# Shaping a minibinder against a DUF3168 protein

Our target is a DUF3168 domain-containing protein, possibly just one domain of it. The site spans a helix, a neighbouring strand and nearby loops, mixing greasy patches with charges of both signs. Everything said here about structures and binding comes from computation rather than measurement.

The target sequence: MKKEILKTVMERIREKVPELRWVDADEGQLDFQDSRPPVAFPCCLVELSYPGAENMSAAHPGMQRVQVSLELKIGFNDCASFNVNKPLQVQETAFARLDMVEALHRAVQGFKMENCAKSFRRARCRPQKRPDGLKVYEVVYTADFIDNI

Our starting minibinder, 92 residues long: MSKKEKKELLKGVLSENFIRTIRKILEASKDEEAREEARFRIKLKAENVEENLGDKEIAKKLKEVAESNFDDFEEILKGFEKIKKIIDEKYS

Backbone model:
């Protein structure tokens, strides 16, 4: 179940957001202080976590309802800004970042896969505050799955 | 993407963070579940190499490491070092 969710989500993101040059599991690639992140930009790093699980009932002793948190980091390394005094192409690049975050949202919001009791729904989207100048958006989705042992 | 950039990204696939992740998985428990988790992570990395960089040869080499009958981290590390050498030769 865990492996299938991670693989399926990555495949969907690649299919629906082909402008991403890098999709991978989050291993801290954007957290390096002294080295270039080992990714191509724009990137999407994917992390799954399991904040909770509940047993279904005594009638179904091997079944659990498992909460899944899908944590995405969308990274950009351009120098674009929204400053109206910059060339139009620079401003268009900055708006393109927001368009890509929206495209990712359309790919994941409401996405439903096998054993999914509740589809993925966005819980949070915000830019990271970063000293290194990278532009990174954190987006969190939640879903519920039925796990049967 | 330049050849230099592609070489750096391919070597970054086998970053210290990734290698440490595999080490931690295999050292947390020494059972088949830990080995299968490590295999999954390496296979996923192989798929991502093919998808992100289009390098089917390196992706195949990573899959071969994942599908080997390894028992411990040292055997995996030997496979990773061979792949790093192949990357260096391919993009010299």
């Amino acid at each position: 179940m865990k492996k299938e969710i991670l693989k399926t989500v990555m495949e969907r993101i690649r299919e629906k957001v082909p402008e991403l040059r890098w999709v991978d599991a989050d291993e801290g690639q954007l957290d390096f202080q002294d080295s270039r992140p080992p990714v191509a930009f724009p990137c999407c790093l994917v992390e799954l976590s399991y904040p909770g699980a509940e047993n279904m009932s005594a009638a179904h002793p091997g079944m659990q309802r498992v909460q899944v948190s899908l944590e995405l980091k969308i990274g950009f390394n351009d120098c674009a800004s929204f400053n109206v005094n910059k060339p139009l192409q620079v401003q268009e690049t900055a708006f393109a970042r927001l368009d890509m975050v929206e495209a990712l949202h359309r790919a994941v919001q409401g996405f439903k896969m096998e054993n999914c009791a509740k589809s993925f729904r966005r819980a949070r989207c915000r830019p990271q505050k970063r000293p290194d100048g990278l532009k990174v958006y954190e987006v969190v989705y939640t879903a519920d799955f039925i796990d049967n042992i | 993407m330049s050849k230099k950039e592609k070489k750096e990204l391919l070597k970054g696939v086998l970053s210290e963070n990734f290698i440490r992740t595999i080490r931690k998985i295999l050292e947390a428990s020494k059972d088949e579940e830990a080995r299968e988790e490590a295999r999954f992570r390496i296979k996923l990395k192989a798929e991502n190499v093919e998808e992100n960089l289009g390098d089917k040869e390196i992706a195949k080499k990573l899959k071969e490491v994942a599908e080997s009958n390894f028992d411990d981290f040292e055997e995996i590390l030997k496979g990773f070092e061979k792949i790093k050498k192949i990357i260096d030769e391919k993009y010299s």

Initially, binder helix 1 rests on the target's W22 and P38–A40 loop, helix 2 reaches target E27, and helix 3 runs across the target's helix and strand. Replacements are always in the binder, and each design is built on and compared with the running best.

## 1. N17Q and F40H

With N17Q and F40H, predicted affinity falls sharply. Originally, N17 in helix 2 hydrogen-bonds to the backbone of target E27, while F40 in helix 3 lies against target K3 and L6. A longer amide or a more polar ring could upset either fit, but the new complex cannot be modelled reliably.

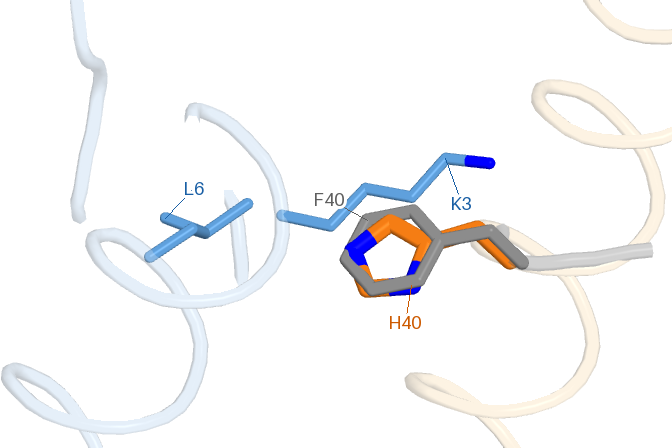
F40H, overlaid on the earlier pose, near target K3 and L6, with the old side chain gray, the new one orange and target residues blue. Dashes in these pictures mark polar contacts in a single prediction; the discussion ignores those that don't recur across predictions.

## 2. N48Q

N48Q, in helix 3, lowers predicted affinity. The asparagine hydrogen-bonds to target R14 and D24. Glutamine, one carbon longer, instead bonds to the backbone of target V23 and leans on W22 and D24, while binder F40 loses target L6. In this setting, the trade seems unfavorable.

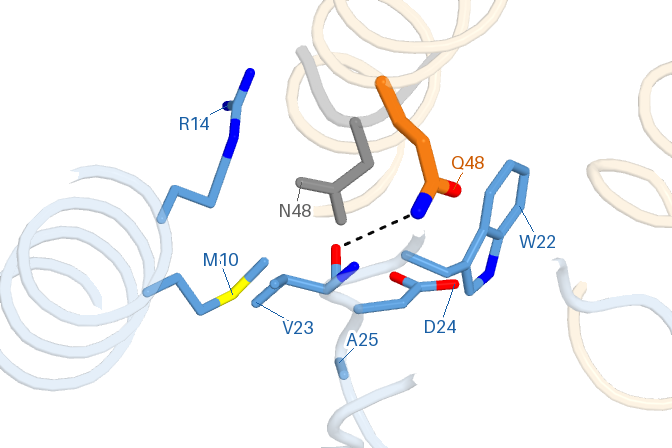
N48Q among target M10, R14, W22, V23 and D24.

## 3. N17F and E36H

Next come N17F and E36H, and predicted affinity falls. Phenylalanine reaches target G28 and F32 but cannot make the side-chain hydrogen bond to E27's backbone, a possible cost. Position 36, in helix 3, only grazes target K3 with either residue.

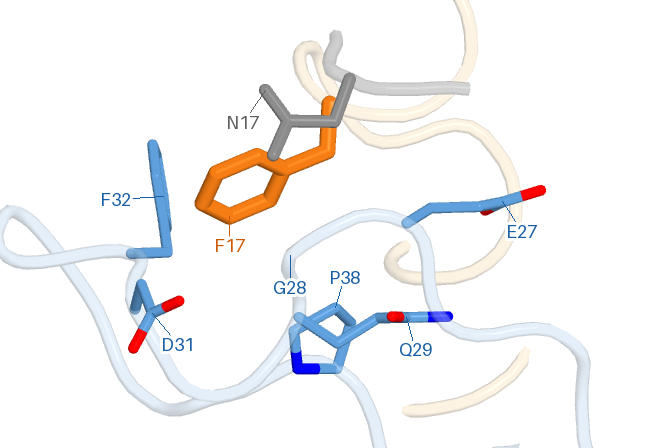
N17F near target E27, G28 and F32.

## 4. M1A and E51L

Pairing M1A with E51L brings a large fall in predicted affinity. M1, at the binder's tip, only brushes target R21 and A40, whereas E51 in helix 3 rests against R14. Leucine might suit that charged neighbour poorly, but no dependable pose emerges, and we cannot separate the two replacements.

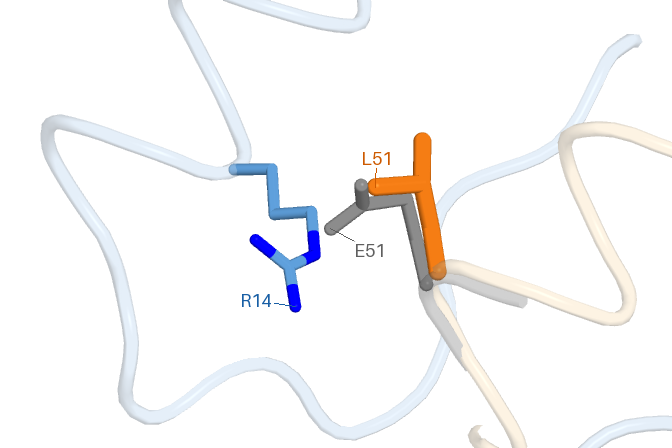
E51L beside target R14.

## 5. N17R and R41I

For N17R with R41I, predicted affinity drops. Arginine keeps the bond to target E27's backbone and also touches F32, while position 41 in helix 3 gives up a faint contact with A25. Binder F18 loses target E27, and F40 loses L6, so preserving one bond may not compensate for looser packing elsewhere.

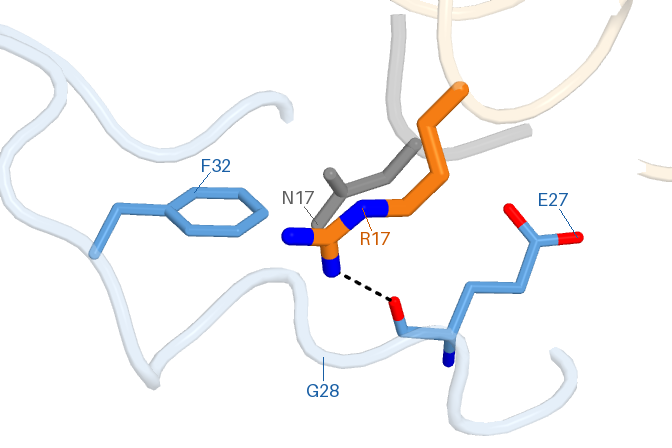
N17R with target E27, G28 and F32.

## 6. M1W and E8A

M1W and E8A leave predicted affinity about level. The large tryptophan settles on target A40, alanine in helix 1 drops a marginal contact with R36, and binder N52 gains a hydrogen bond to R14. These extra contacts bring no clear advantage, so the starting design remains the running best.

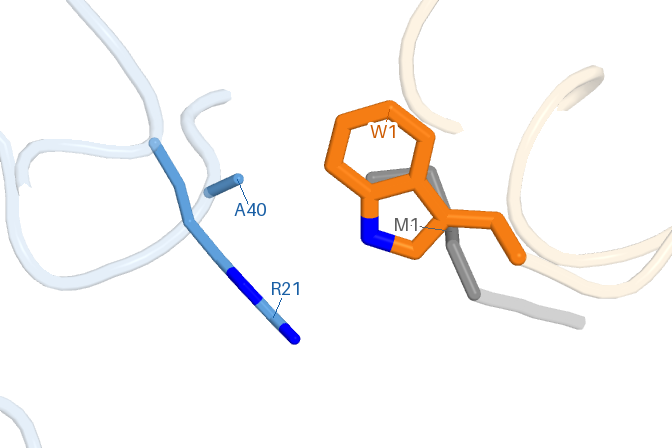
M1W near target R21 and A40.

## 7. E16A and I19R

With E16A and I19R, predicted affinity rises, and this becomes the running best. Neither helix 2 position holds a lasting contact with the target, before or after, although binder R41 now rests on target A25. The added positive charge might suit the target's acidic loop, but the contacts do not explain the gain.

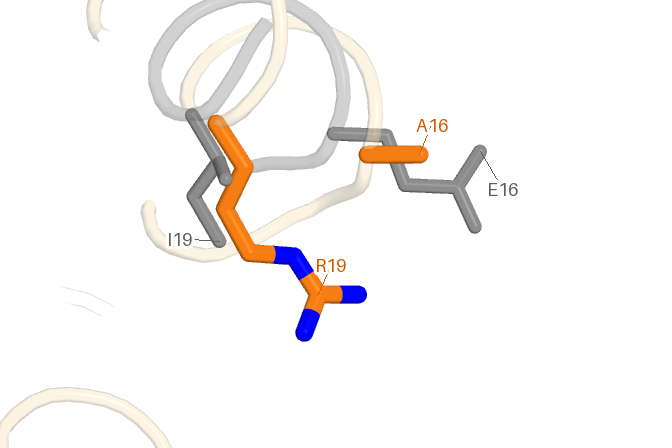
E16A and I19R, with no target residue near enough to draw.

## 8. E5W and G12M

Predicted affinity falls steeply when E5W joins G12M. Both sit in helix 1, where E5 skims target R36 and G12 skims P38. Bulky side chains could crowd this loop, and a negative charge near the arginine disappears, but with no trustworthy pose these remain guesses.

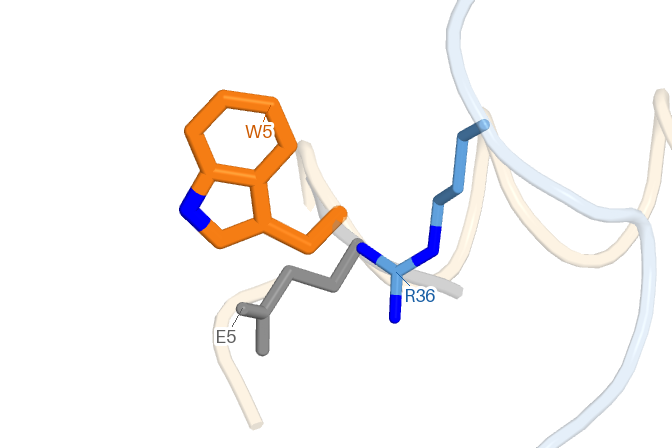
E5W, overlaid on the earlier pose, beside target R36.

## 9. L9R and V49F

L9R and V49F send predicted affinity far down, leaving no convincing pose. L9 in helix 1 nestles among target W22, P38, V39 and A40, a nonpolar patch where a charge would probably be unwelcome. V49 in helix 3 just reaches W22, so a bulky ring there could also interfere.

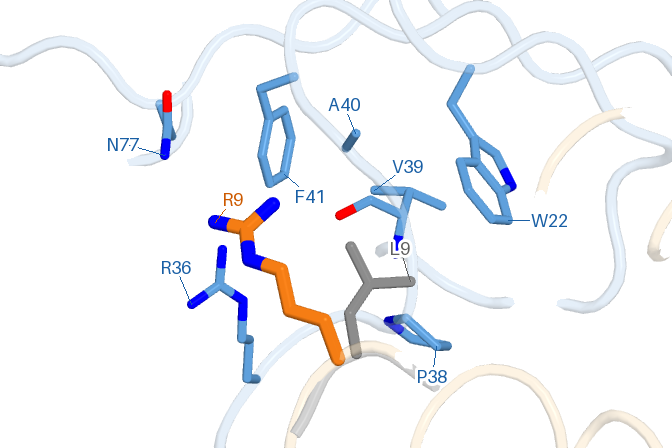
L9R, overlaid on the earlier pose, among target W22, P38, V39 and A40.

## 10. N48Q

We see N48Q again, now alongside A16 and R19, and predicted affinity rises. In this background, the asparagine touches target W22 and bonds to V23's backbone. Glutamine instead lies against M10 and D24 and hydrogen-bonds to R14, spanning the target's helix and strand.

Binder E47 gains a salt bridge to target K7, L44 gains L6, and N17 packs against E27, while contacts from L9 to A40, F40 to K7 and R41 to A25 lapse. The contrast with design 2 suggests that glutamine's value depends on how the whole binder sits. This is the new running best.

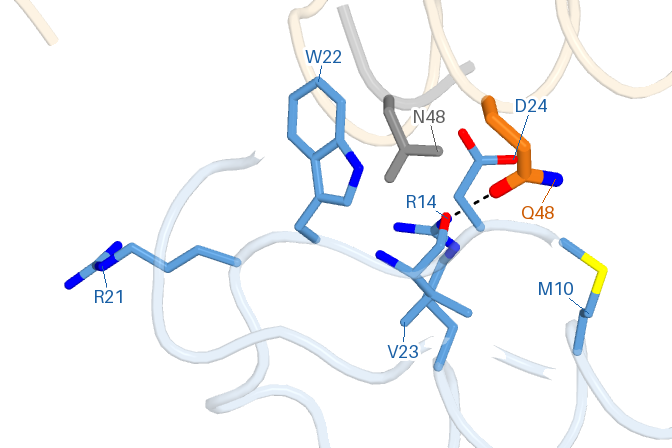
N48Q with target M10, R14, W22, V23 and D24.

## 11. E51K and K63R

The combination of E51K and K63R produces a large fall in predicted affinity. Position 51 loses target R14, and position 63, in helix 4, stays clear of the target. Binder Q48 slips from M10 and R14 toward W22, while E47 exchanges its K7 salt bridge for the like-charged E11. Helix 3 seems to shift unfavorably, though we cannot assign that to either replacement.

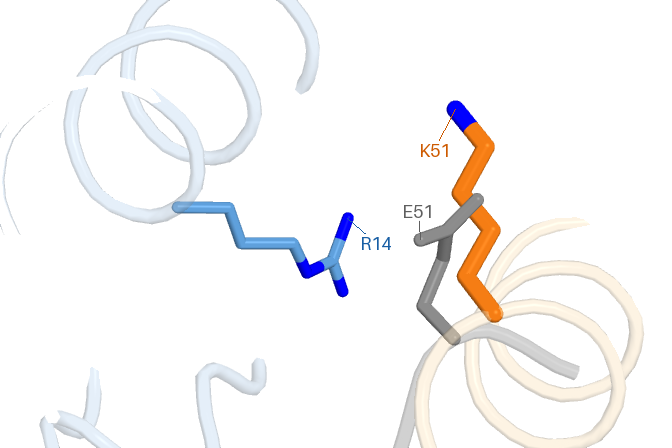
E51K near target R14.

## 12. K45R and E47Y

Given K45R and E47Y, predicted affinity falls a long way. In helix 3, K45 forms salt bridges with target D24 and E27, and E47 with K7. Arginine keeps the charge but changes its shape, while tyrosine swaps a charge for bulk. The model cannot place this binder confidently, so the cause stays open.

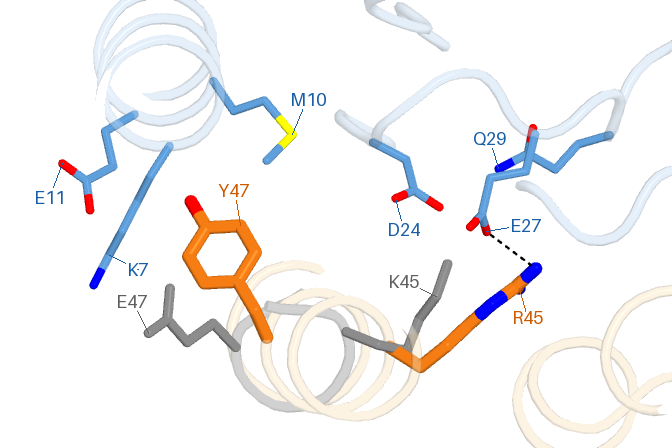
K45R and E47Y near target K7, D24 and E27.

## 13. K45E and L53M

K45E with L53M lowers predicted affinity greatly, and no reliable pose results. Glutamate would face target D24 and E27, probably turning attraction into repulsion. Replacing L53, which lies on target W22 from helix 3, is chemically milder but may contribute.

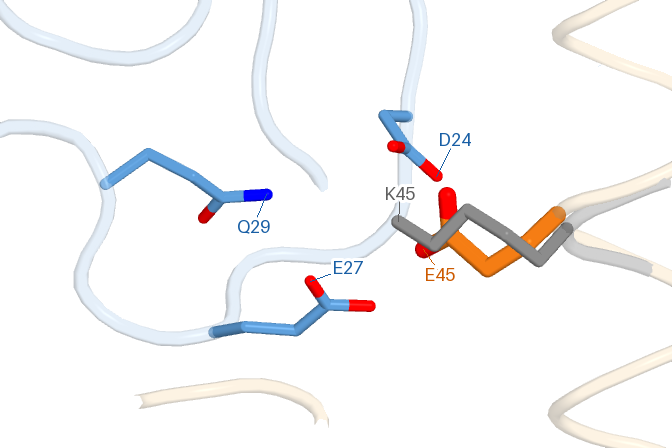
K45E, overlaid on the earlier pose, near target D24, E27 and Q29.

## 14. E37P and E51Q

Under E37P and E51Q, predicted affinity drops heavily. E37 hardly reaches target K3, but it lies within helix 3, which proline could distort. Glutamine at 51 removes the charge beside target R14. The pose is too uncertain to tell us which matters.

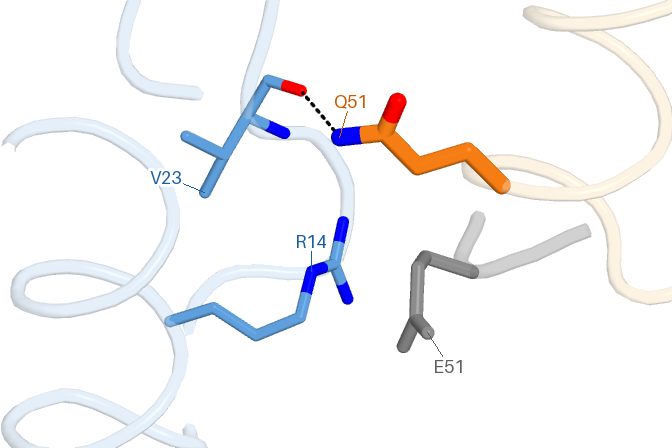
E51Q near target R14 and V23.

## 15. S15I

S15I alone causes a large fall in predicted affinity. This serine, in the loop between helices 1 and 2, lightly touches target P38. Isoleucine makes no lasting contact, and binder N17 moves from target E27 to P38. A branched, greasy side chain may reshape the turn and displace helix 2.

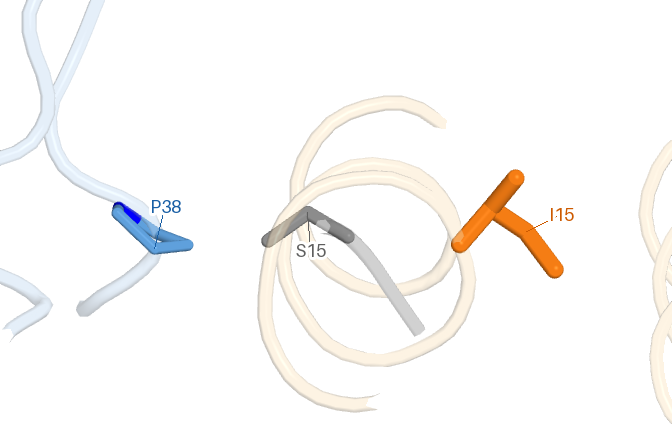
S15I beside target P38.

## 16. V13S and E51K

When V13S accompanies E51K, predicted affinity rises, giving a new running best. In helix 1, the smaller serine retains only a trace of valine's contact with target W22. K51 rests against target R14 as glutamate did, perhaps through its long carbon chain, despite the like charges.

These contacts do not explain the improvement. Recall that E51K also appears in design 11, so its partner replacement evidently matters.

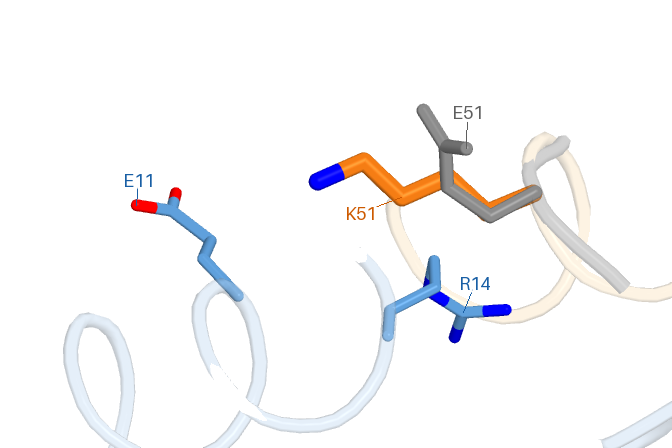
E51K with target E11 and R14.

## 17. E47D

E47D leaves predicted affinity essentially unchanged. The shorter aspartate loses the salt bridge to target K7 and finds no other steady partner, suggesting that this bridge contributes little. The running best keeps its glutamate.

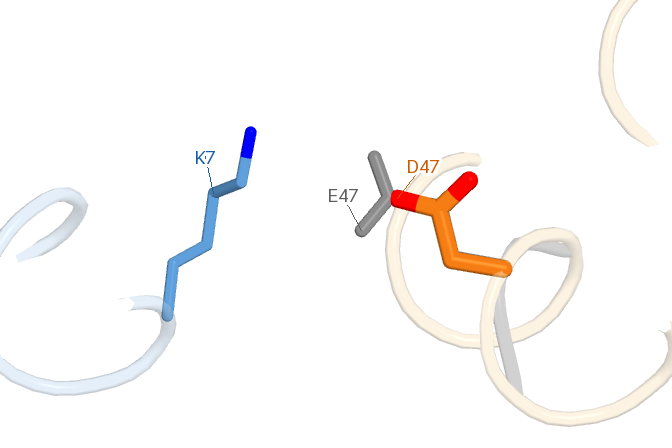
E47D near target K7.

## What this target wants from a binder

The best overall is design 16, carrying V13S, E16A, I19R, N48Q and E51K. Its interface is modelled confidently, and its predicted affinity is far above the start's.

Its sequence: MSKKEKKELLKGSLSANFRRTIRKILEASKDEEAREEARFRIKLKAEQVEKNLGDKEIAKKLKEVAESNFDDFEEILKGFEKIKKIIDEKYS

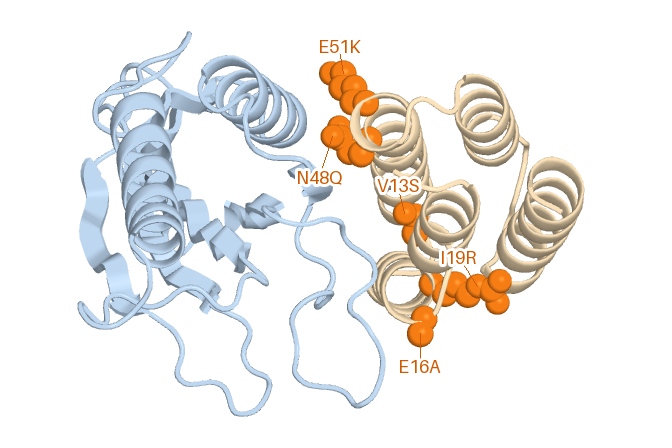
The final complex, with the target pale blue, the binder pale orange and side chains that differ from the start as orange spheres.

The predictions favor nonpolar side chains on the target's greasy surfaces: binder L9 on W22, P38 and V39, L53 on W22, and L44 on L6 and M10. Binder F40 rests against target K3, and N17 and F18 against E27.

Among polar contacts, they favor a positive K45 facing target D24 and E27, and amides at 48 and 52 that hydrogen-bond to R14, with glutamine preferred at 48 once A16 and R19 are present. Binder E5 pairs with target R36, while E47's bridge to K7 appears dispensable. K51 is favored together with S13.

The clearest thing to avoid is isoleucine in place of the binder's S15. Paired replacements also caution, less conclusively, against charge at 9, an acid at 45, bulk at 5 and 12, larger residues at 17 and proline within helix 3. Throughout, the predictions favor replacements that suit the rest of the binder, since the same one can fare very differently in different company.